# Minibinder design against a Hyphomicrobiales HPt domain-containing protein

The starting design was a 64-residue minibinder whose second helix lay along a helical face of the target, an HPt domain-containing protein from a Hyphomicrobiales bacterium. Its first helix added contacts at one edge. All structures and binding outcomes here were computed, not measured.

Target sequence: MAGSEKKTRAQVINPPNFLKSKVRITGSGDGIDMAAVERAEKAISHLSVEFDGWLRDEVERLFETRKRVDEEGITGQAGQDFFRVAHDLKGQATTFGYPLITETCASLCTMFDKLGNLNDLPDDVSAKFKLLADHHVDTVRALMTQKVKDREHPVGAKLAIELNSVTQQFISRYLPE

Starting binder sequence: SELAEELLKLASRMIEAIKEDIELFRKKFAGDDDDDDIIDILFDSNLDSLDEFMKTAIELMLSQ

A model of the two together, with the target as the first chain:
């Protein structure tokens, strides 16, 4: 059971259906068991702590694989691992309450998708790709560290918007269609 | 932090202005590769603006 318990929980974890629980409690109105409400709120709180821990581990893996890319280059196993972690974060972060991390990782994944099988990127294009990829990693770390869960966070949202805007200009200009 | 907010606004306005210039140049010179140097220079300026924006935004977010 060691190690697999976290994977099993993460794999089956869906967002808590607190709306359905709320409707049932509110709908009776006449004898709502406040102890049941408290138990439900406690369970949701515990899941949220586990979600943050799980997501933080994935963000750390993003940094680790990016460091390997620094050492080994983007076109080998390090780049594939880096892309895989970014793709996993893209698929998981909104469910864990971090929609801006999802948007940032989606932008990063689009850079990799457009890269395709190009192993002969000009050196200056490769440097721009790496600079933008590093900006995406730094953004994800900042969002996780500050626990930015609100899509409309005044700084976090602008950060994601401007990074995505420049990234799209890069893709359109330098990467194949 | 008022200084950081003003720097963030300035950097964001620079990014958008450069994006508009790139789009204007693409429309005027669609398919003409002789203008690649100008578009490359404009994009490199936008990377510099993004770098300033990112630094300022992250510092502001971390200070909250």
């Amino acid at each position: 059971m060691a190690g697999s318990e976290k994977k099993t929980r993460a794999q089956v974890i869906n967002p808590p259906n607190f709306l359905k629980s709320k409707v049932r409690i509110t709908g009776s109105g006449d004898g709502i068991d406040m102890a049941a409400v408290e138990r439900a709120e406690k369970a949701i709180s515990h899941l949220s702590v586990e979600f943050d821990g799980w997501l933080r581990d994935e963000v750390e893996r993003l940094f680790e694989t990016r460091k390997r890319v620094d050492e080994e280059g983007i076109t080998g196993q390090a780049g594939q691992d880096f892309f895989r972690v970014a793709h996993d974060l893209k698929g998981q972060a909104t469910t864990f309450g971090y929609p801006l991390i999802t948007e940032t990782c989606a932008s990063l994944c689009t850079m990799f998708d457009k890269l395709g099988n190009l192993n002969d990127l000009p050196d200056d294009v490769s440097a721009k790709f790496k600079l933008l990829a590093d900006h995406h990693v730094d953004t994800v770390r900042a969002l996780m560290t500050q626990k930015v869960k609100d899509r409309e966070h005044p700084v976090g949202a602008k950060l994601a918007i401007e990074l995505n805007s420049v990234t799209q200009q890069f893709i359109s200009r330098y990467l194949p269609e | 932090s008022e200084l950081a907010e003003e720097l963030l606004k300035l950097a964001s306005r620079m990014i958008e202005a450069i994006k508009e210039d790139i789009e204007l140049f693409r429309k005027k010179f669609a398919g003409d590769d002789d203008d690649d140097d100008i578009i490359d220079i404009l994009f490199d300026s936008n990377l510099d603006s993004l770098d300033e924006f990112m630094k300022t935004a992250i510092e502001l977010m971390l200070s909250q």

Below, residues numbered up to 64 are the binder's, and those above 100 are the target's. At one end of the interface, Asp36, Asp40 and Asp44 formed salt bridges with Arg173 or Lys128. Phe43, Leu47, Leu50 and Met54 covered the largely hydrophobic middle, while Met61 reached Ala142 and His153 at the other end. Each step was compared with the parent sequence, the best design up to that point.

Step 1. I22T, M54N and A57D were made together. Ile22 had grazed Gln169, Met54 had rested on His135, Leu159 and Leu163, and Ala57 on Leu159. Predicted binding was far weaker, and no reliable pose emerged. Placing polar and charged groups against the target's leucines was a plausible cause.

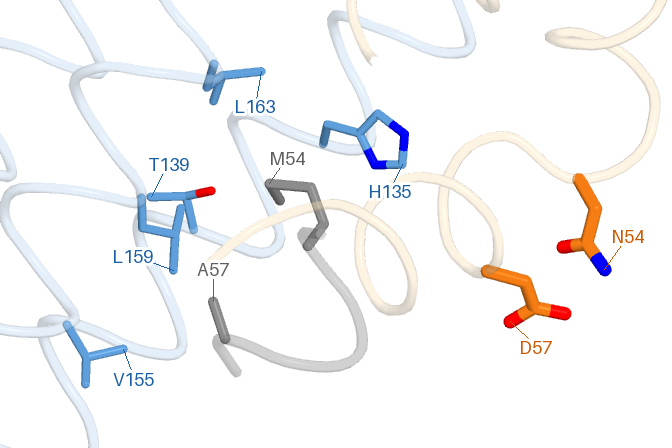
M54N and A57D overlaid on the parent's pose near His135, Leu159 and Leu163, with old side chains gray, new ones orange and target residues blue. The close-ups each come from a single predicted structure, whose polar contacts are dashed; the text follows the consensus of the predictions, so the two can differ.

Step 2. D40Y replaced an aspartate that formed a salt bridge with Arg173 and a hydrogen bond with Tyr174. The variant underperformed badly in silico and could not be placed with confidence. Tyrosine removed the charge and added bulk, suggesting that this site needed a compact acidic side chain.

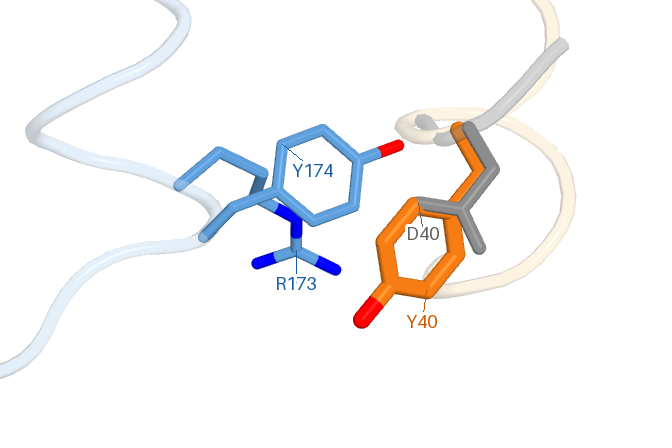
D40Y beside target Arg173 and Tyr174.

Step 3. D36Q and D40W changed both aspartates paired with Arg173, while M54K changed the methionine on His135, Leu159 and Leu163. The design came out far behind in the prediction, with its pose uncertain. Either the lost salt bridges or a lysine among leucines could have been responsible.

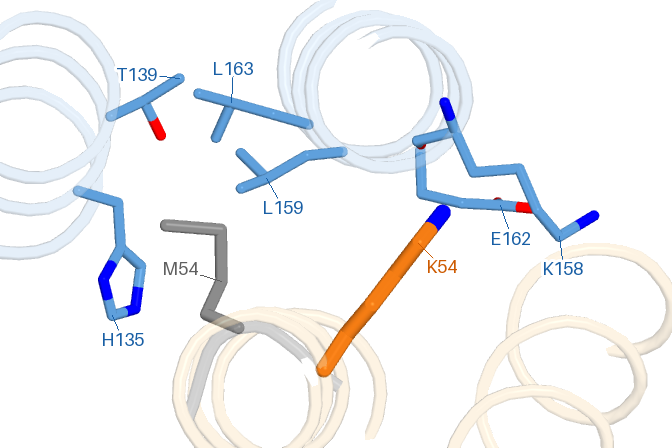
M54K overlaid on the parent's pose near His135, Leu159 and Leu163.

Step 4. I15S, D36N and N46P altered residues touching Glu162, Arg173 and Gln169, respectively. The modelled interaction got much weaker, leaving no dependable pose. Proline may have disrupted the binding helix, although the loss of the Asp36 charge could also have contributed.

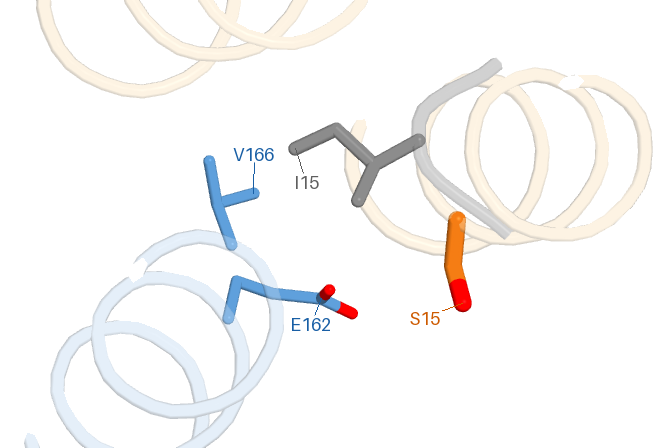
I15S overlaid on the parent's pose near Glu162 and Val166.

Step 5. F43M, N46Y and D51L were combined. Phe43 had nestled among Lys128, Val166, Gln169, Phe170 and Tyr174, while Asn46 and Asp51 had hydrogen-bonded to Gln169 and His135. The result was far inferior by the score, and its placement was unresolved. Giving up both polar contacts along with the Phe43 ring may have cost too much.

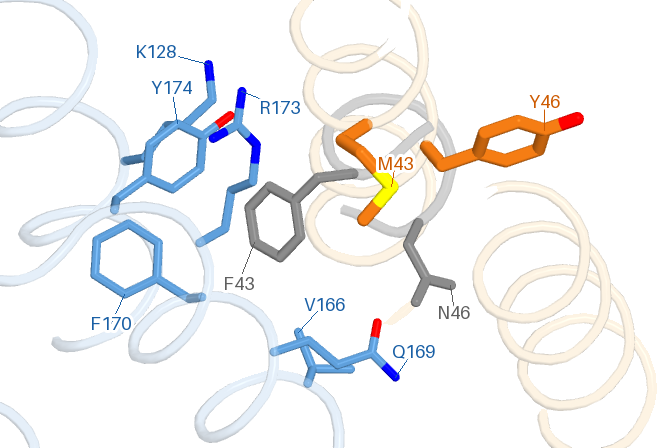
F43M and N46Y near Gln169, Phe170 and Tyr174.

Step 6. R26Q, D44T and M61Y came next. Arg26 had brushed Ser172 and Arg173, Asp44 had paired with Lys128, and Met61 had lain against Ala142, Gln146, His153 and Leu159. Predicted binding was much weaker. Tyr61 gained hydrogen bonds to Gln146, His153 and Gly156, but Thr44 hardly reached Lys128, Gln26 had no lasting contact, and Leu47 left Leu131. The broken salt bridge may have outweighed the gains, or the tyrosine may have shifted the helix.

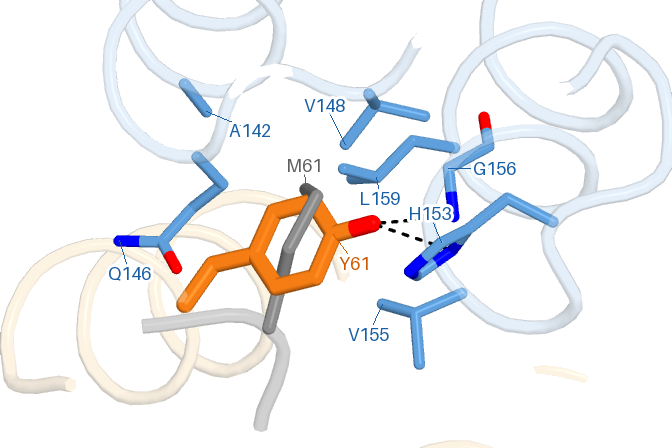
M61Y among Gln146, His153, Val155 and Gly156.

Step 7. F43L shrank the side chain lying between Lys128, Val166, Gln169, Phe170 and Tyr174. The prediction was about level, and the parent sequence stayed. Leucine held on to Gln169, Phe170 and Tyr174, though the other contacts lapsed, as did that of Leu47 with Leu131. A smaller hydrophobe apparently sufficed here.

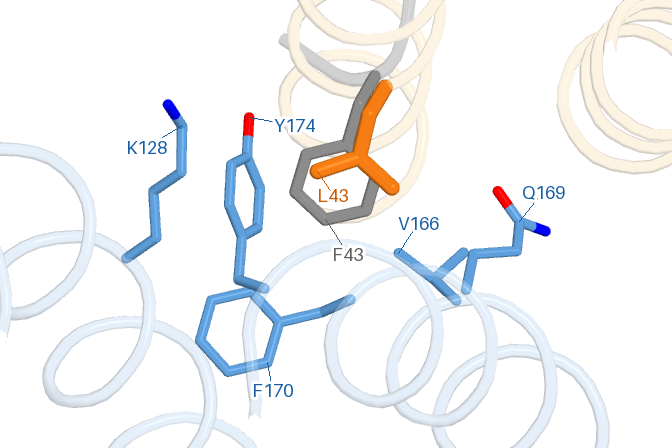
F43L near Val166, Phe170 and Tyr174.

Step 8. D51T changed the hydrogen-bond partner of His135, M54V the residue on His135, Leu159 and Leu163, and M61L the residue near Ala142 and His153. The variant outperformed the parent sequence in silico and replaced it, carrying all three substitutions forward. Thr51 kept the hydrogen bond and also pressed against His135. Val54 retained His135 and Leu159, while Leu61 touched Val155 instead of the methionine's partners. Compact side chains may have seated the helix better, but no single substitution could be credited.

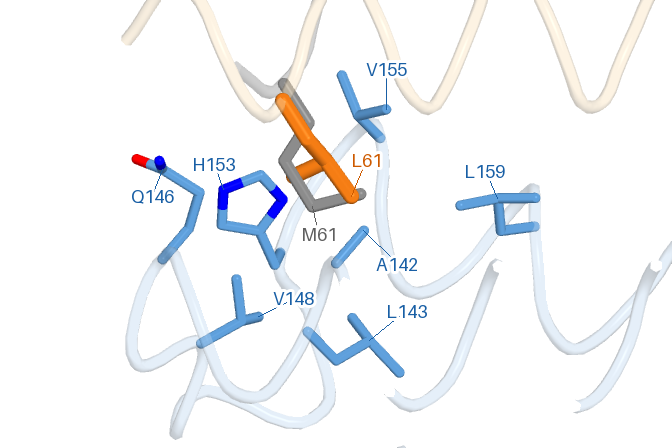
M61L near Ala142, His153 and Val155.

Step 9. L60V shortened a leucine resting on Val155. Predicted binding was essentially unchanged, and the substitution was not kept. Val60 only grazed Val155, while Leu61 picked up Ala142, Leu143 and Gln146, perhaps in compensation.

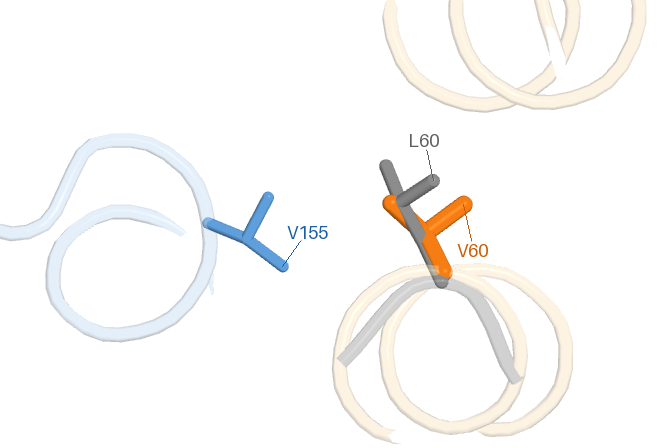
L60V beside target Val155.

Step 10. D40E lengthened the acid bound to Arg173 and Tyr174, while L60E and L61F replaced the leucines on Val155. The design fell far behind in the prediction and lacked a credible pose. Glu40 preserved the charge but possibly not the geometry. A charge or a bulky ring beside Val155 could equally have been at fault.

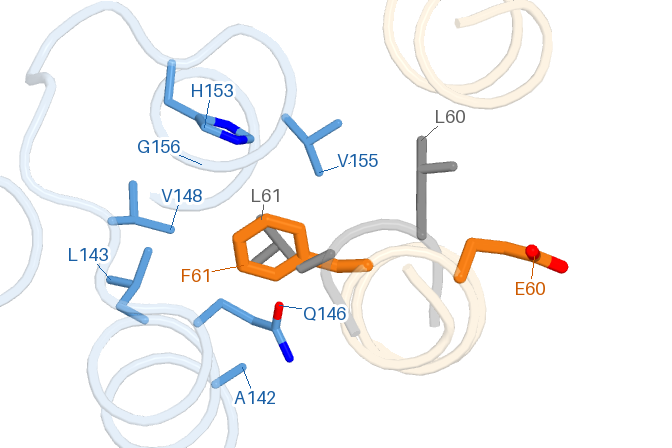
L60E and L61F near Ala142, His153 and Val155.

Step 11. F53Y added a hydroxyl to the ring lying across Lys158, Leu159 and Glu162. The modelled interaction got stronger, and Tyr53 entered the parent sequence. The ring kept the same partners, and Glu16 no longer sat close to the like charge of Glu162. Tyrosine probably suited this partly charged surface, though no new hydrogen bond appeared to explain the gain.

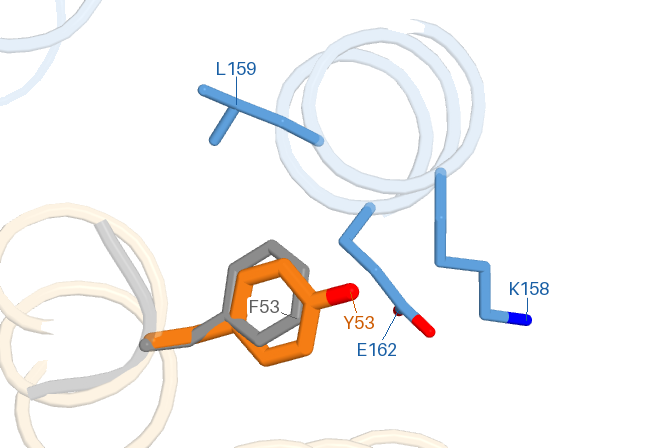
F53Y against Lys158, Leu159 and Glu162.

Step 12. Y53R, V54L and I58L were tested together. Tyr53 had covered Lys158, Leu159 and Glu162, Val54 had met His135 and Leu159, and Ile58 had met Asp138 and Ala142. Predicted binding dropped sharply, and no convincing complex formed. Arginine gave up the ring and brought a positive charge near Lys158, and the leucines may have fitted poorly.

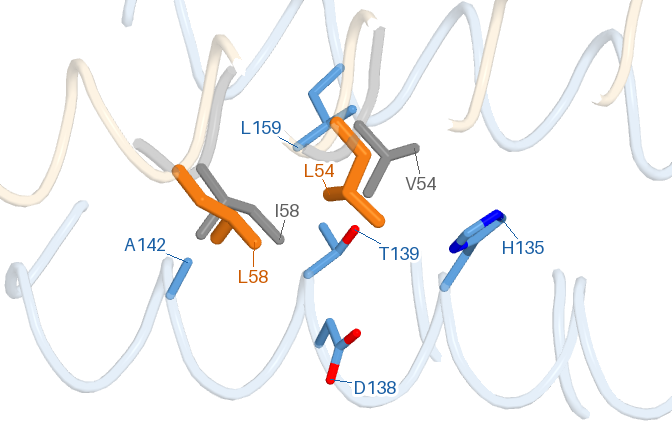
V54L and I58L near His135, Ala142 and Leu159.

Step 13. L47W, T51Y and Y53P replaced the leucine on Lys128, Leu131 and Leu132, the threonine on His135, and the ring over Leu159. This variant was greatly inferior by the score, with no trustworthy pose. Crowding by the new aromatics and a proline within the helix were both likely liabilities.

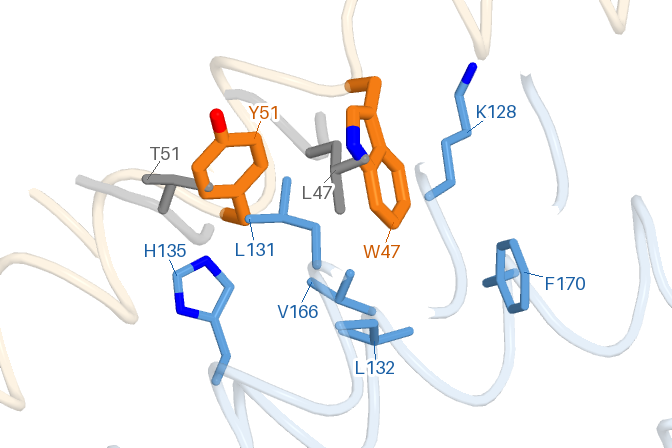
L47W and T51Y near Leu131, Leu132 and His135.

Step 14. A57V enlarged the alanine facing Leu159. It underperformed in silico by a wide margin. Val57 still touched Leu159 and Leu8 reached Val155, but Leu50 lost His135, Tyr53 lost Lys158 and Leu60 lost Val155. Glu16 also moved back toward Glu162. The extra bulk seemed to lever the helix out of its close fit.

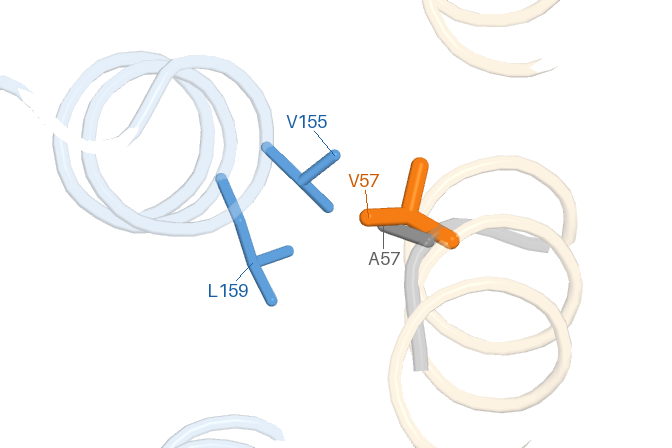
A57V beside Val155 and Leu159.

Step 15. N46M, Y53D and Q64S changed the hydrogen-bond partner of Gln169, the ring across Lys158, Leu159 and Glu162, and a terminal residue skimming Gln146, His153 and Val155. The modelled interaction weakened greatly. Met46 lay against Val166 and Gln169 without the hydrogen bond, and Ser64 only brushed Gln146. Asp53 lost Lys158 and Leu159 and sat beside Glu162, so repulsion and lost packing were likely contributors.

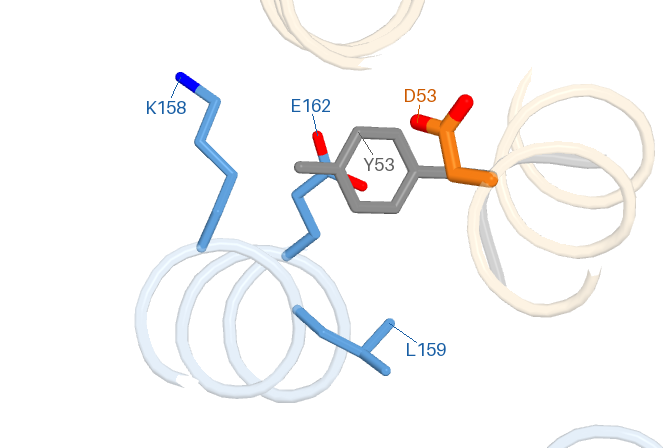
Y53D near Lys158, Leu159 and Glu162.

Step 16. I15T, F43Y and L61Y altered the contact with Glu162, the ring beside Phe170 and Tyr174, and the leucine on Val155. The design came out far behind in the prediction, and its binding mode was undetermined. A hydroxyl may have been unwelcome in the pocket around position 43, or Tyr61 may have been too large.

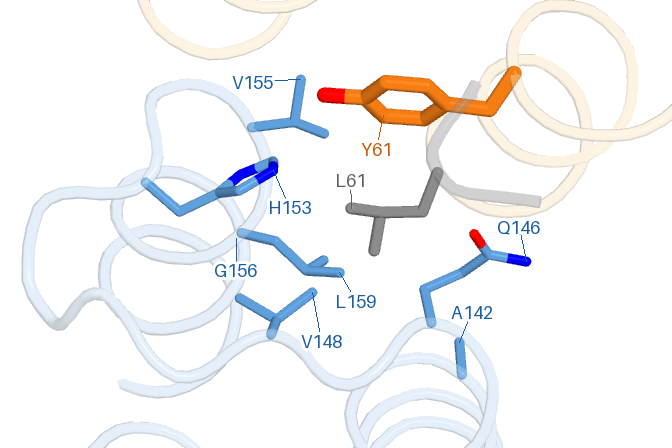
L61Y overlaid on the parent's pose near Gln146, His153 and Val155.

Step 17. A4L, A11L and D32G changed two residues in the first helix and one in the loop, none in steady contact with the target. Predicted binding was stronger, and all three were kept. The new residues also stayed clear of the target, and Ile15 lost its contact with Glu162. The contacts did not explain the gain, which may have come from a more stable binder fold.

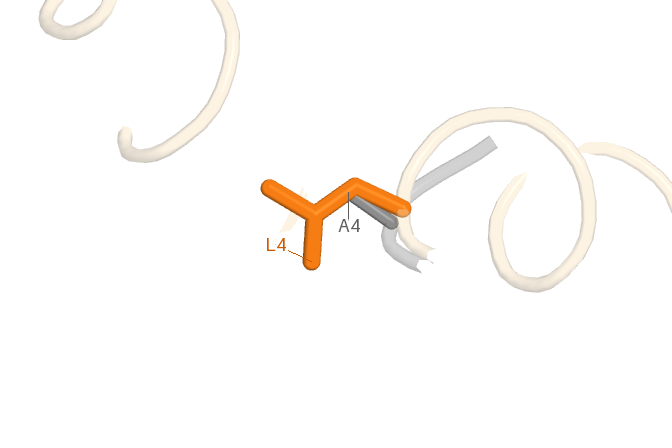
A4L, with no target residue close enough to be drawn.

The step 17 design was the best overall, carrying A4L, A11L, D32G, D51T, F53Y, M54V and M61L. It was far superior to the start by the score, and its interface was predicted with confidence.

Final binder sequence: SELLEELLKLLSRMIEAIKEDIELFRKKFAGGDDDDDIIDILFDSNLDSLTEYVKTAIELLLSQ

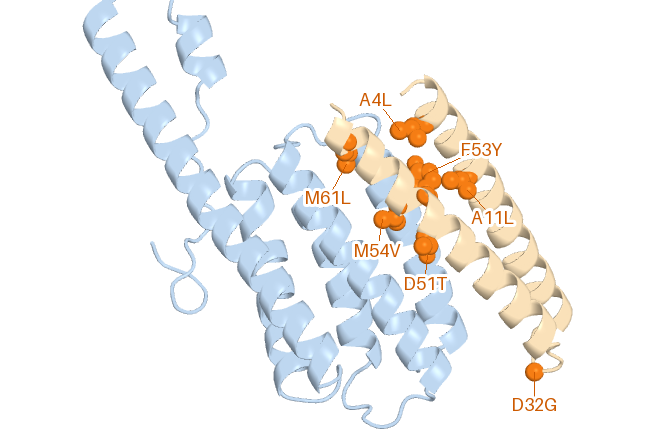
The final complex, with the target pale blue, the binder pale orange and side chains that differ from the start as orange spheres.

Against this target, the predictions favored a continuous helix with acidic residues at one end: Asp36 and especially Asp40 for Arg173, and Asp44 for Lys128. The middle called for hydrophobic side chains, with phenylalanine or leucine at 43, leucine at 47 and 50, and valine at 54. The best design also kept Asn46 and Thr51 as hydrogen-bond partners for Gln169 and His135. Tyrosine was preferred at 53, over Lys158, Leu159 and Glu162, and alanine at 57, tight against Leu159. Aliphatic residues at 58, 60 and 61 covered Ala142 and Val155.

The clearest things to avoid were an aromatic at 40 and added bulk at 57. Prolines in the binding helix, charges at 53, 54 or 60, and aromatics at 61 also accompanied much weaker predicted binding, but they were tested only alongside other substitutions.